How does a small protein grip a surface where oily side chains lie among charged ones? Our target, a response regulator from Bradyrhizobium, poses this problem with leucine, isoleucine, phenylalanine and proline set beside acidic residues and a lysine. Every structure and outcome here is computed, and none has been confirmed by experiment.

The target sequence: MSNAVRVLVVEDEALICSFIEDALSDGGFEACSVHSGEAAMSTFRDGRKQCRALLTDVNLGDGISGWELARQVREITPGFPVVYMTSASAPDWKSQGVDGSLLIEKPFAPAQLAAAVSQLLDTGASLGRTTSPAMMGGGSEDRQRGGDPLWS

The starting minibinder, 71 residues long: MITIRVSPDWIADLDPDPDDPRLYLVYFRRVGSSEKVEPPIPVPKRRARTPRRARQVALAAFKLFLQAQRQ

The two are predicted to dock like this:
């Protein structure tokens, strides 16, 4: 079994969560999935899963939103990689998204999820510039050994 | 091509991607209509190899489609 990088996935709809898990698995990641912001914080604070990135829906039903979740995660671990999945427009991400995060609009192609996570993990030491839209195809030079965008 | 009714009002068409033979493009259309909503959701064919898996993929993609429509 590979020692795949683990991604904390937060999505309150179980079918979408399963879809995301498959997408991440196809990109070489392992999903640690929870269905609420509160469960996500409990999992993150526990630390046993050792997740390397947060992939969260913004709308998590009742409880804290994905925006609030990411801010709490960043209070504990500054610079933690965050990808948001949202139906909301880009202005909400600009005002509420944590620095250096990526936004994926719904409906998304499954390959976009793995690509976004790979981009953030490859550039974790040099945050900022690589999260710009102009960097969608690669970010850092050749840090993505097997992380070429594999899917459309 | 695989066609699955995902709700009383909606059909998913899993069309082979002309540009990538490993993928289906999942389109949604209303029952009784031929008008497919853009953009499709690409999914790996290996995730839809049986009728059960194809239905699961279509239903998951449909939930995602519905979330996008509610804005």
């Amino acid at each position: 079994m590979s020692n795949a990088v683990r991604v904390l996935v937060v999505e309150d709809e179980a079918l979408i969560c399963s879809f995301i898990e498959d997408a991440l698995s196809d990109g070489g990641f392992e999903a640690c999935s929870v269905h609420s912001g509160e469960a996500a914080m409990s999992t993150f604070r526990d630390g046993r899963k050792q997740c390397r990135a947060l992939l969260t829906d913004v709308n998590l039903g009742d409880g804290i939103s994905g925006w609030e979740l990411a801010r709490q995660v960043r209070e504990i671990t500054p610079g933690f990689p965050v990808v948001y999945m949202t139906s909301a427009s880009a202005p909400d991400w600009k005002s509420q998204g944590v620095d250096g995060s990526l936004l994926i609009e719904k409906p998304f192609a499954p390959a976009q999820l793995a690509a976004a996570v790979s981009q953030l993990l490859d550039t974790g030491a040099s945050l900022g510039r690589t999260t710009s839209p102009a960097m969608m195809g690669g970010g850092s030079e050749d840090r993505q050994r097997g992380g070429d965008p594999l899917w459309s | 091509m695989i066609t699955i009714r995902v709700s009383p009002d909606w059909i998913a068409d899993l069309d082979p991607d002309p540009d990538d033979p490993r993928l289906y493009l999942v389109y949604f259309r209303r029952v009784g209509s031929s008008e497919k909503v853009e953009p499709p959701i690409p999914v790996p064919k290996r995730r839809a190899r049986t009728p059960r898996r194809a239905r699961q993929v279509a239903l998951a993609a449909f939930k995602l489609f519905l979330q996008a429509q509610r804005q």

Each design makes one substitution in the template, our best binder so far.

Does asparagine in place of the binder's Gln67 improve complementarity with the target? Prediction: No, binding worsens sharply. From the binder's helix, glutamine touches target Ile16 and hydrogen-bonds to Lys106 and the Ser87 backbone. Asparagine yields no reliable complex, perhaps because its amide falls one carbon short.

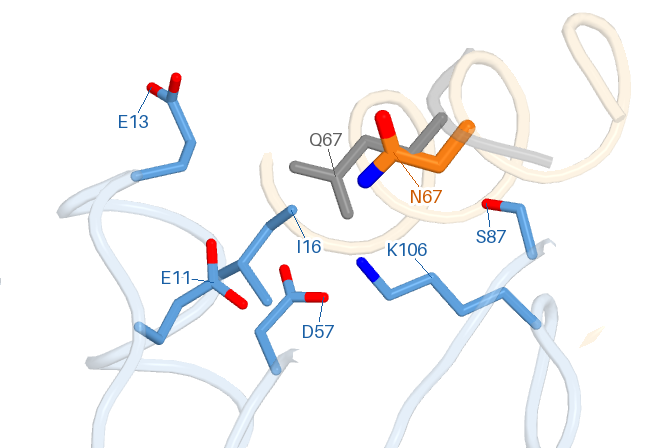
Asparagine (orange) in place of Gln67 (gray), with target residues in blue, including Ile16, Ser87 and Lys106. Only one of the repeated predictions is pictured each time, with dashes for its possible hydrogen bonds; a bond that most other predictions lack is treated as absent in the text.

Can a design with tryptophan in place of Ala68 out-bind the template? Prediction: No, it falls far short. This helical alanine rests against target Lys106 and Pro107. With tryptophan the binder's placement becomes uncertain, suggesting too little room for an indole ring.

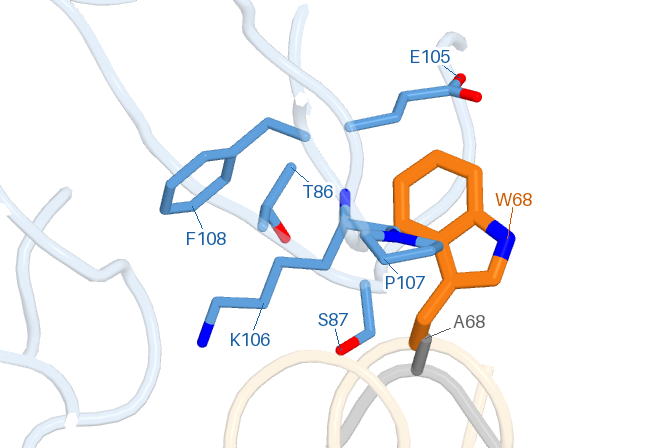
Tryptophan in place of Ala68, near target Lys106 and Pro107.

Does alanine in place of Pro42 enhance affinity? Prediction: No, it is greatly diminished. Proline, on a binder strand, meets target Ala109 and Pro110. Alanine gives no convincing bound arrangement, possibly because the ring supplies both contact surface and backbone restraint.

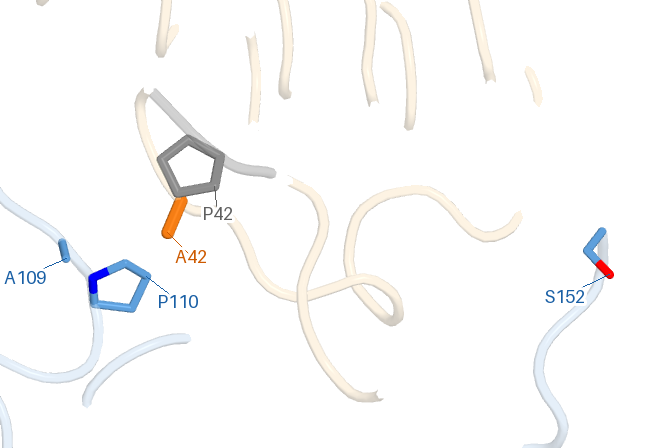
Alanine in place of Pro42, near target Ala109 and Pro110.

Does alanine in place of Arg46 improve the fit? Prediction: No, binding is essentially unchanged. The binder's loop loses a salt bridge to target Asp26, and its Pro42 leaves target Pro110. Its Arg47, however, gains a hydrogen bond to the backbone of target Asp22, which may compensate. We keep Arg46.

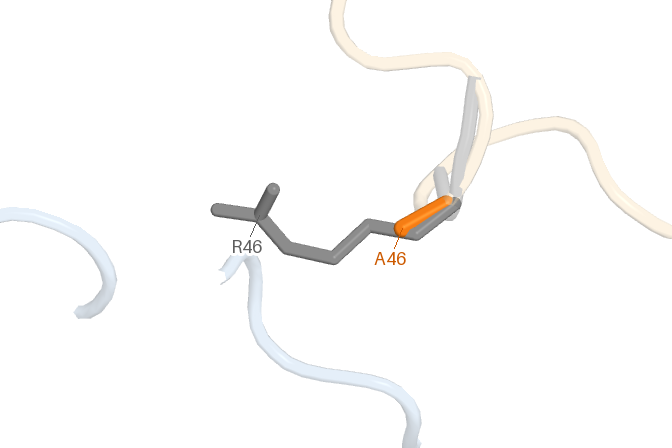
Alanine in place of Arg46, with no target residue close enough to show.

Can valine in place of Pro42 beat the template? Prediction: No, it falls well behind. Proline's contacts with target Ala109 and Pro110 give way to an uncertain complex. Valine has just as many side-chain carbons, so nonpolar bulk alone seems insufficient.

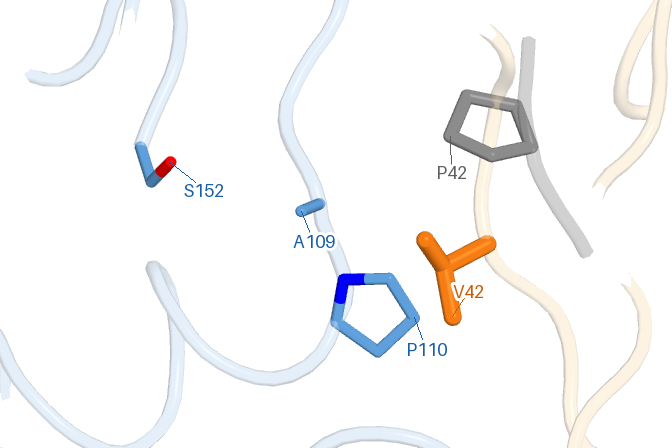
Valine in place of Pro42, near target Ala109 and Pro110.

Does isoleucine in place of Lys63 raise affinity? Prediction: Yes, it is enhanced. Both side chains reach from the helix to target Glu13, Leu15 and Ile16. The salt bridge to Glu13 disappears, as does binder Pro42's contact with target Pro110, but a branched hydrocarbon probably suits the two oily neighbours better. This design becomes the template.

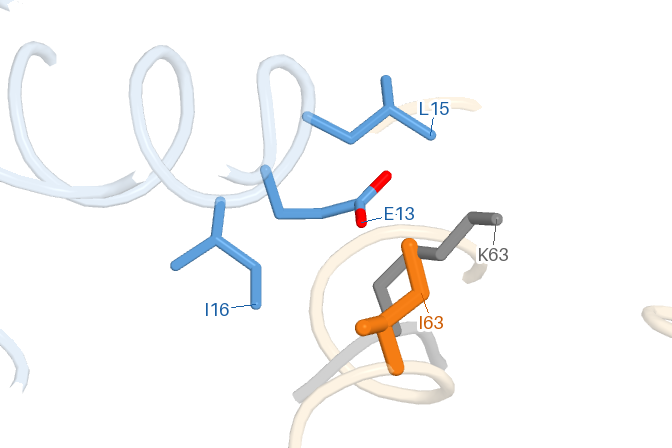
Isoleucine in place of Lys63, near target Glu13, Leu15 and Ile16.

Does glutamate in place of Gln67 improve complementarity? Prediction: No, binding is much worse. Glutamine hydrogen-bonds to target Lys106, so you might expect a negative charge to help, yet no dependable complex emerges. Glutamate keeps the length, but its side chain cannot donate a hydrogen bond and may be costlier to withdraw from water.

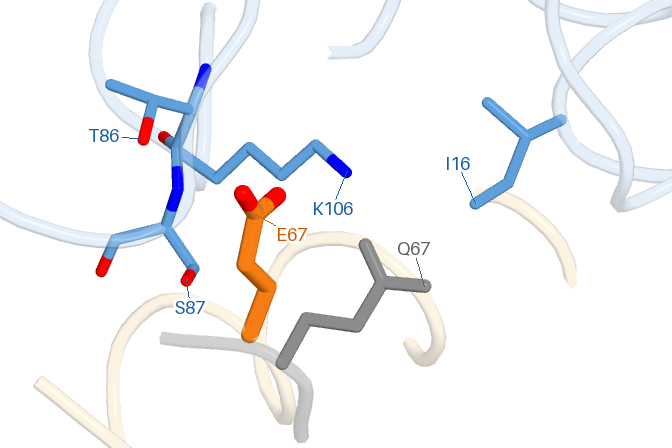
Glutamate in place of Gln67, near target Ile16, Ser87 and Lys106.

Can a design with isoleucine in place of Val57 out-bind the template? Prediction: Yes, by a wide margin. Valine, on the helix, only grazes target Phe19, whereas isoleucine settles against it. One extra carbon plausibly closes a gap beside the aromatic ring. We carry Ile57 forward.

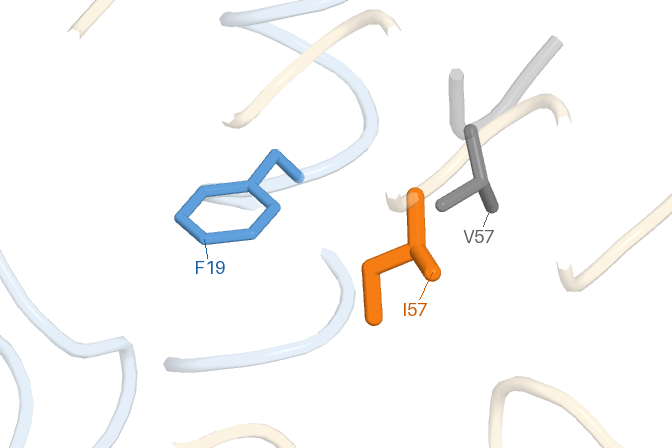
Isoleucine in place of Val57, near target Phe19.

Does methionine in place of Ala60 enhance affinity? Prediction: No, it drops steeply. Alanine tucks against target Leu15 and Phe19, while methionine leaves the binding geometry unresolved. The helix may lie too close here to admit a long side chain.

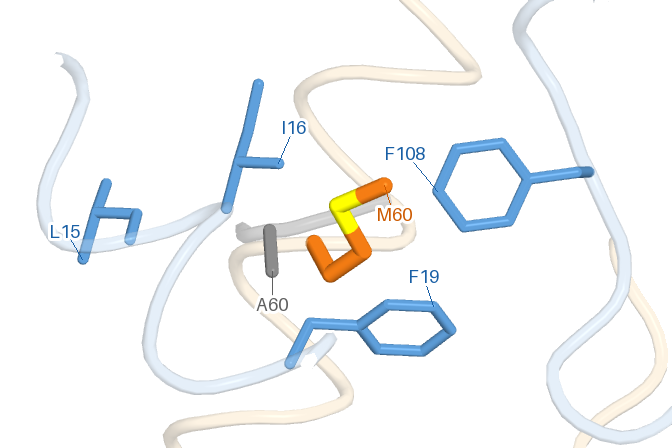
Methionine in place of Ala60, near target Leu15, Ile16 and Phe19.

Does arginine in place of Gln71 make a better interface? Prediction: No, binding worsens. The binder's terminal glutamine lies against target Ser87 and hydrogen-bonds to its backbone. Arginine merely brushes that serine, so the shorter, neutral amide appears to suit this target loop better.

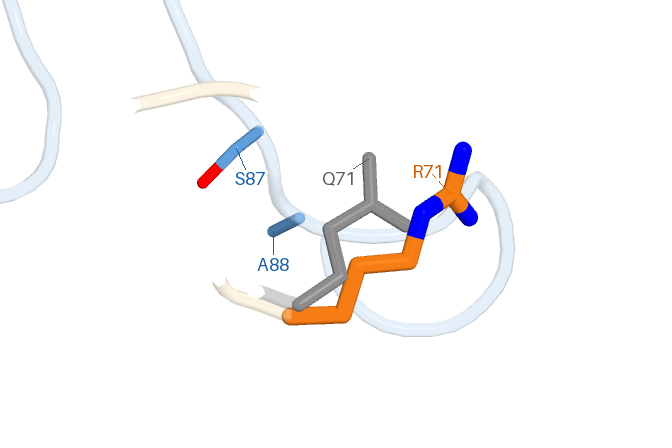
Arginine in place of Gln71, near target Ser87 and Ala88.

Can leucine in place of Pro42 outdo the template? Prediction: No, it falls far short. Proline sits against target Ala109, but leucine only skims Ala109 and Pro110. Although binder Ile41 picks up a contact with Ala109, that apparently cannot make up for proline's compact ring.

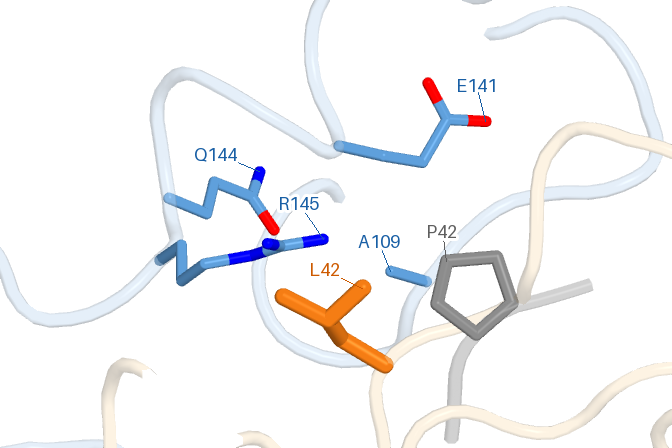
Leucine in place of Pro42, with target Ala109, Glu141, Gln144 and Arg145.

Does lysine in place of Ile63 enhance affinity in the current template? Prediction: No, it is greatly diminished. Lysine still touches target Glu13, Leu15 and Ile16, now without a salt bridge. Binder Gln67 gains contact with Ile16, while binder Leu64 loses it and binder Val43 leaves target Pro110. Again, charge seems ill suited to this oily spot.

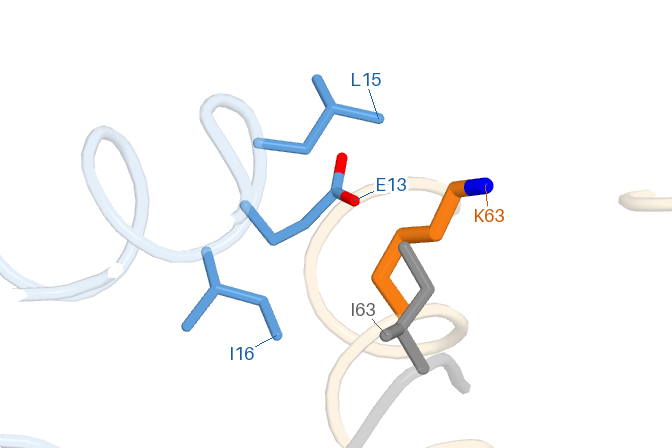
Lysine in place of Ile63, near target Glu13, Leu15 and Ile16.

Does histidine in place of Ile41 improve complementarity? Prediction: No, binding worsens severely. Isoleucine extends from the strand onto target Pro107, whereas the histidine design finds no trustworthy placement. A flat, polar imidazole is probably a poor substitute in this hydrocarbon contact.

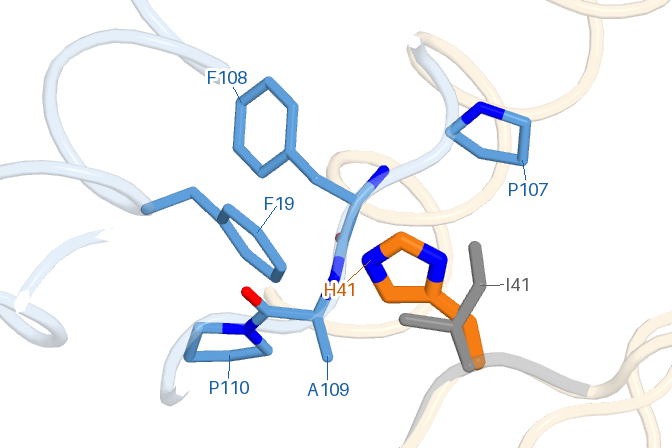
Histidine in place of Ile41, near target Pro107, Phe108 and Ala109.

Can a design with methionine in place of Leu64 out-bind the template? Prediction: Yes, by a long way. Both helical residues touch target Ile16, Phe19, Lys106, Pro107 and Phe108, so those partners alone do not explain it. Flexible methionine may let the surfaces settle differently: binder Ile41 and Leu59 now reach target Ala109 and Leu15, respectively, though binder Ala68 leaves Lys106. Met64 joins the template.

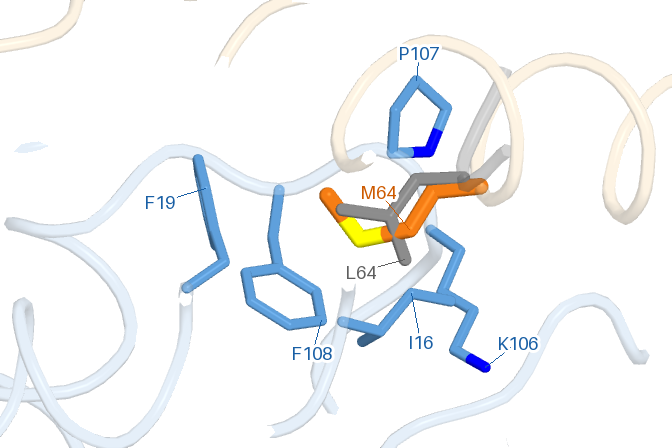
Methionine in place of Leu64, among target Ile16, Phe19, Lys106, Pro107 and Phe108.

Does histidine in place of Arg47 enhance affinity? Prediction: No, it is comparable. This loop arginine forms salt bridges with target Asp22 and Asp26. Histidine touches both, along with target Pro110, and hydrogen-bonds to Asp26. New contacts elsewhere, including a salt bridge from binder Arg53 to Asp22, may balance the exchange. Arg47 stays.

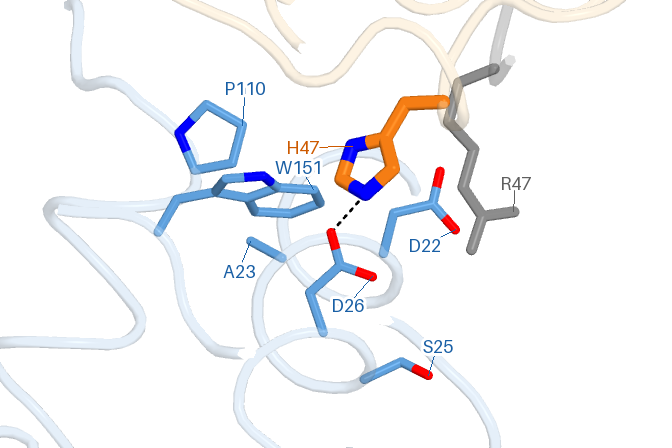
Histidine in place of Arg47, near target Asp22, Asp26 and Pro110.

Does phenylalanine in place of Ala60 improve the fit? Prediction: No, binding is far worse. Alanine's target neighbours, Leu15 and Phe19, might seem to invite an aromatic ring, but no credible complex forms. As with methionine, crowding is the likely cause.

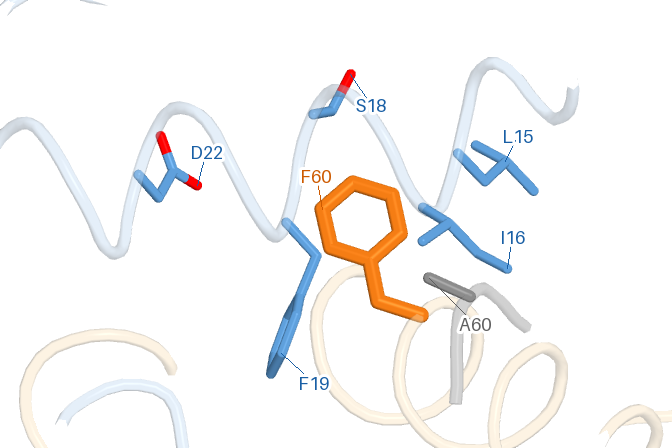
Phenylalanine in place of Ala60, near target Leu15, Ile16 and Phe19.

Can tryptophan in place of Phe65 beat the template? Prediction: No, it roughly ties. Phenylalanine, on the helix, scarcely reaches target Pro107, while the larger indole rests on it. The contacts do not explain why this brings no gain, and we retain Phe65.

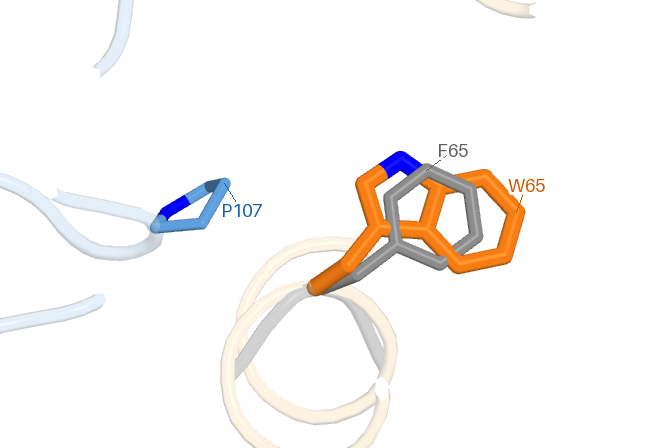
Tryptophan in place of Phe65, near target Pro107.

The best design overall combines isoleucine in place of Val57, isoleucine in place of Lys63 and methionine in place of Leu64. Its interface is confidently modelled, and it is predicted to bind far better than the starting design.

Its sequence: MITIRVSPDWIADLDPDPDDPRLYLVYFRRVGSSEKVEPPIPVPKRRARTPRRARQIALAAFIMFLQAQRQ

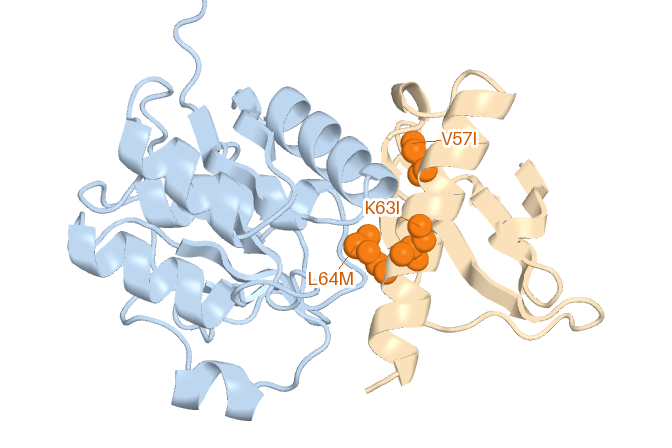
The final complex, with the target pale blue, the binder pale orange and side chains that differ from the start as orange spheres.

So what does this target want from a binder? The predictions favor a helix that covers target Leu15, Ile16 and Phe19 with carefully sized hydrophobic side chains: isoleucine at binder positions 57 and 63, a small alanine at 60, and methionine at 64, which also reaches the target loop from Lys106 to Phe108. On the binder's strand, they favor Ile41 and Pro42 against target Pro107 and Ala109.

For polar contacts, they favor glutamine at binder positions 67 and 71, facing target Lys106 and Ser87. The binder's Arg46 and Arg47 pair with the target's aspartates, though each tolerates the one replacement tried. The predictions argue against bulk at binder positions 60 and 68, lysine at 63, histidine at 41, arginine at 71, a shorter or acidic side chain at 67, and giving up the proline at 42.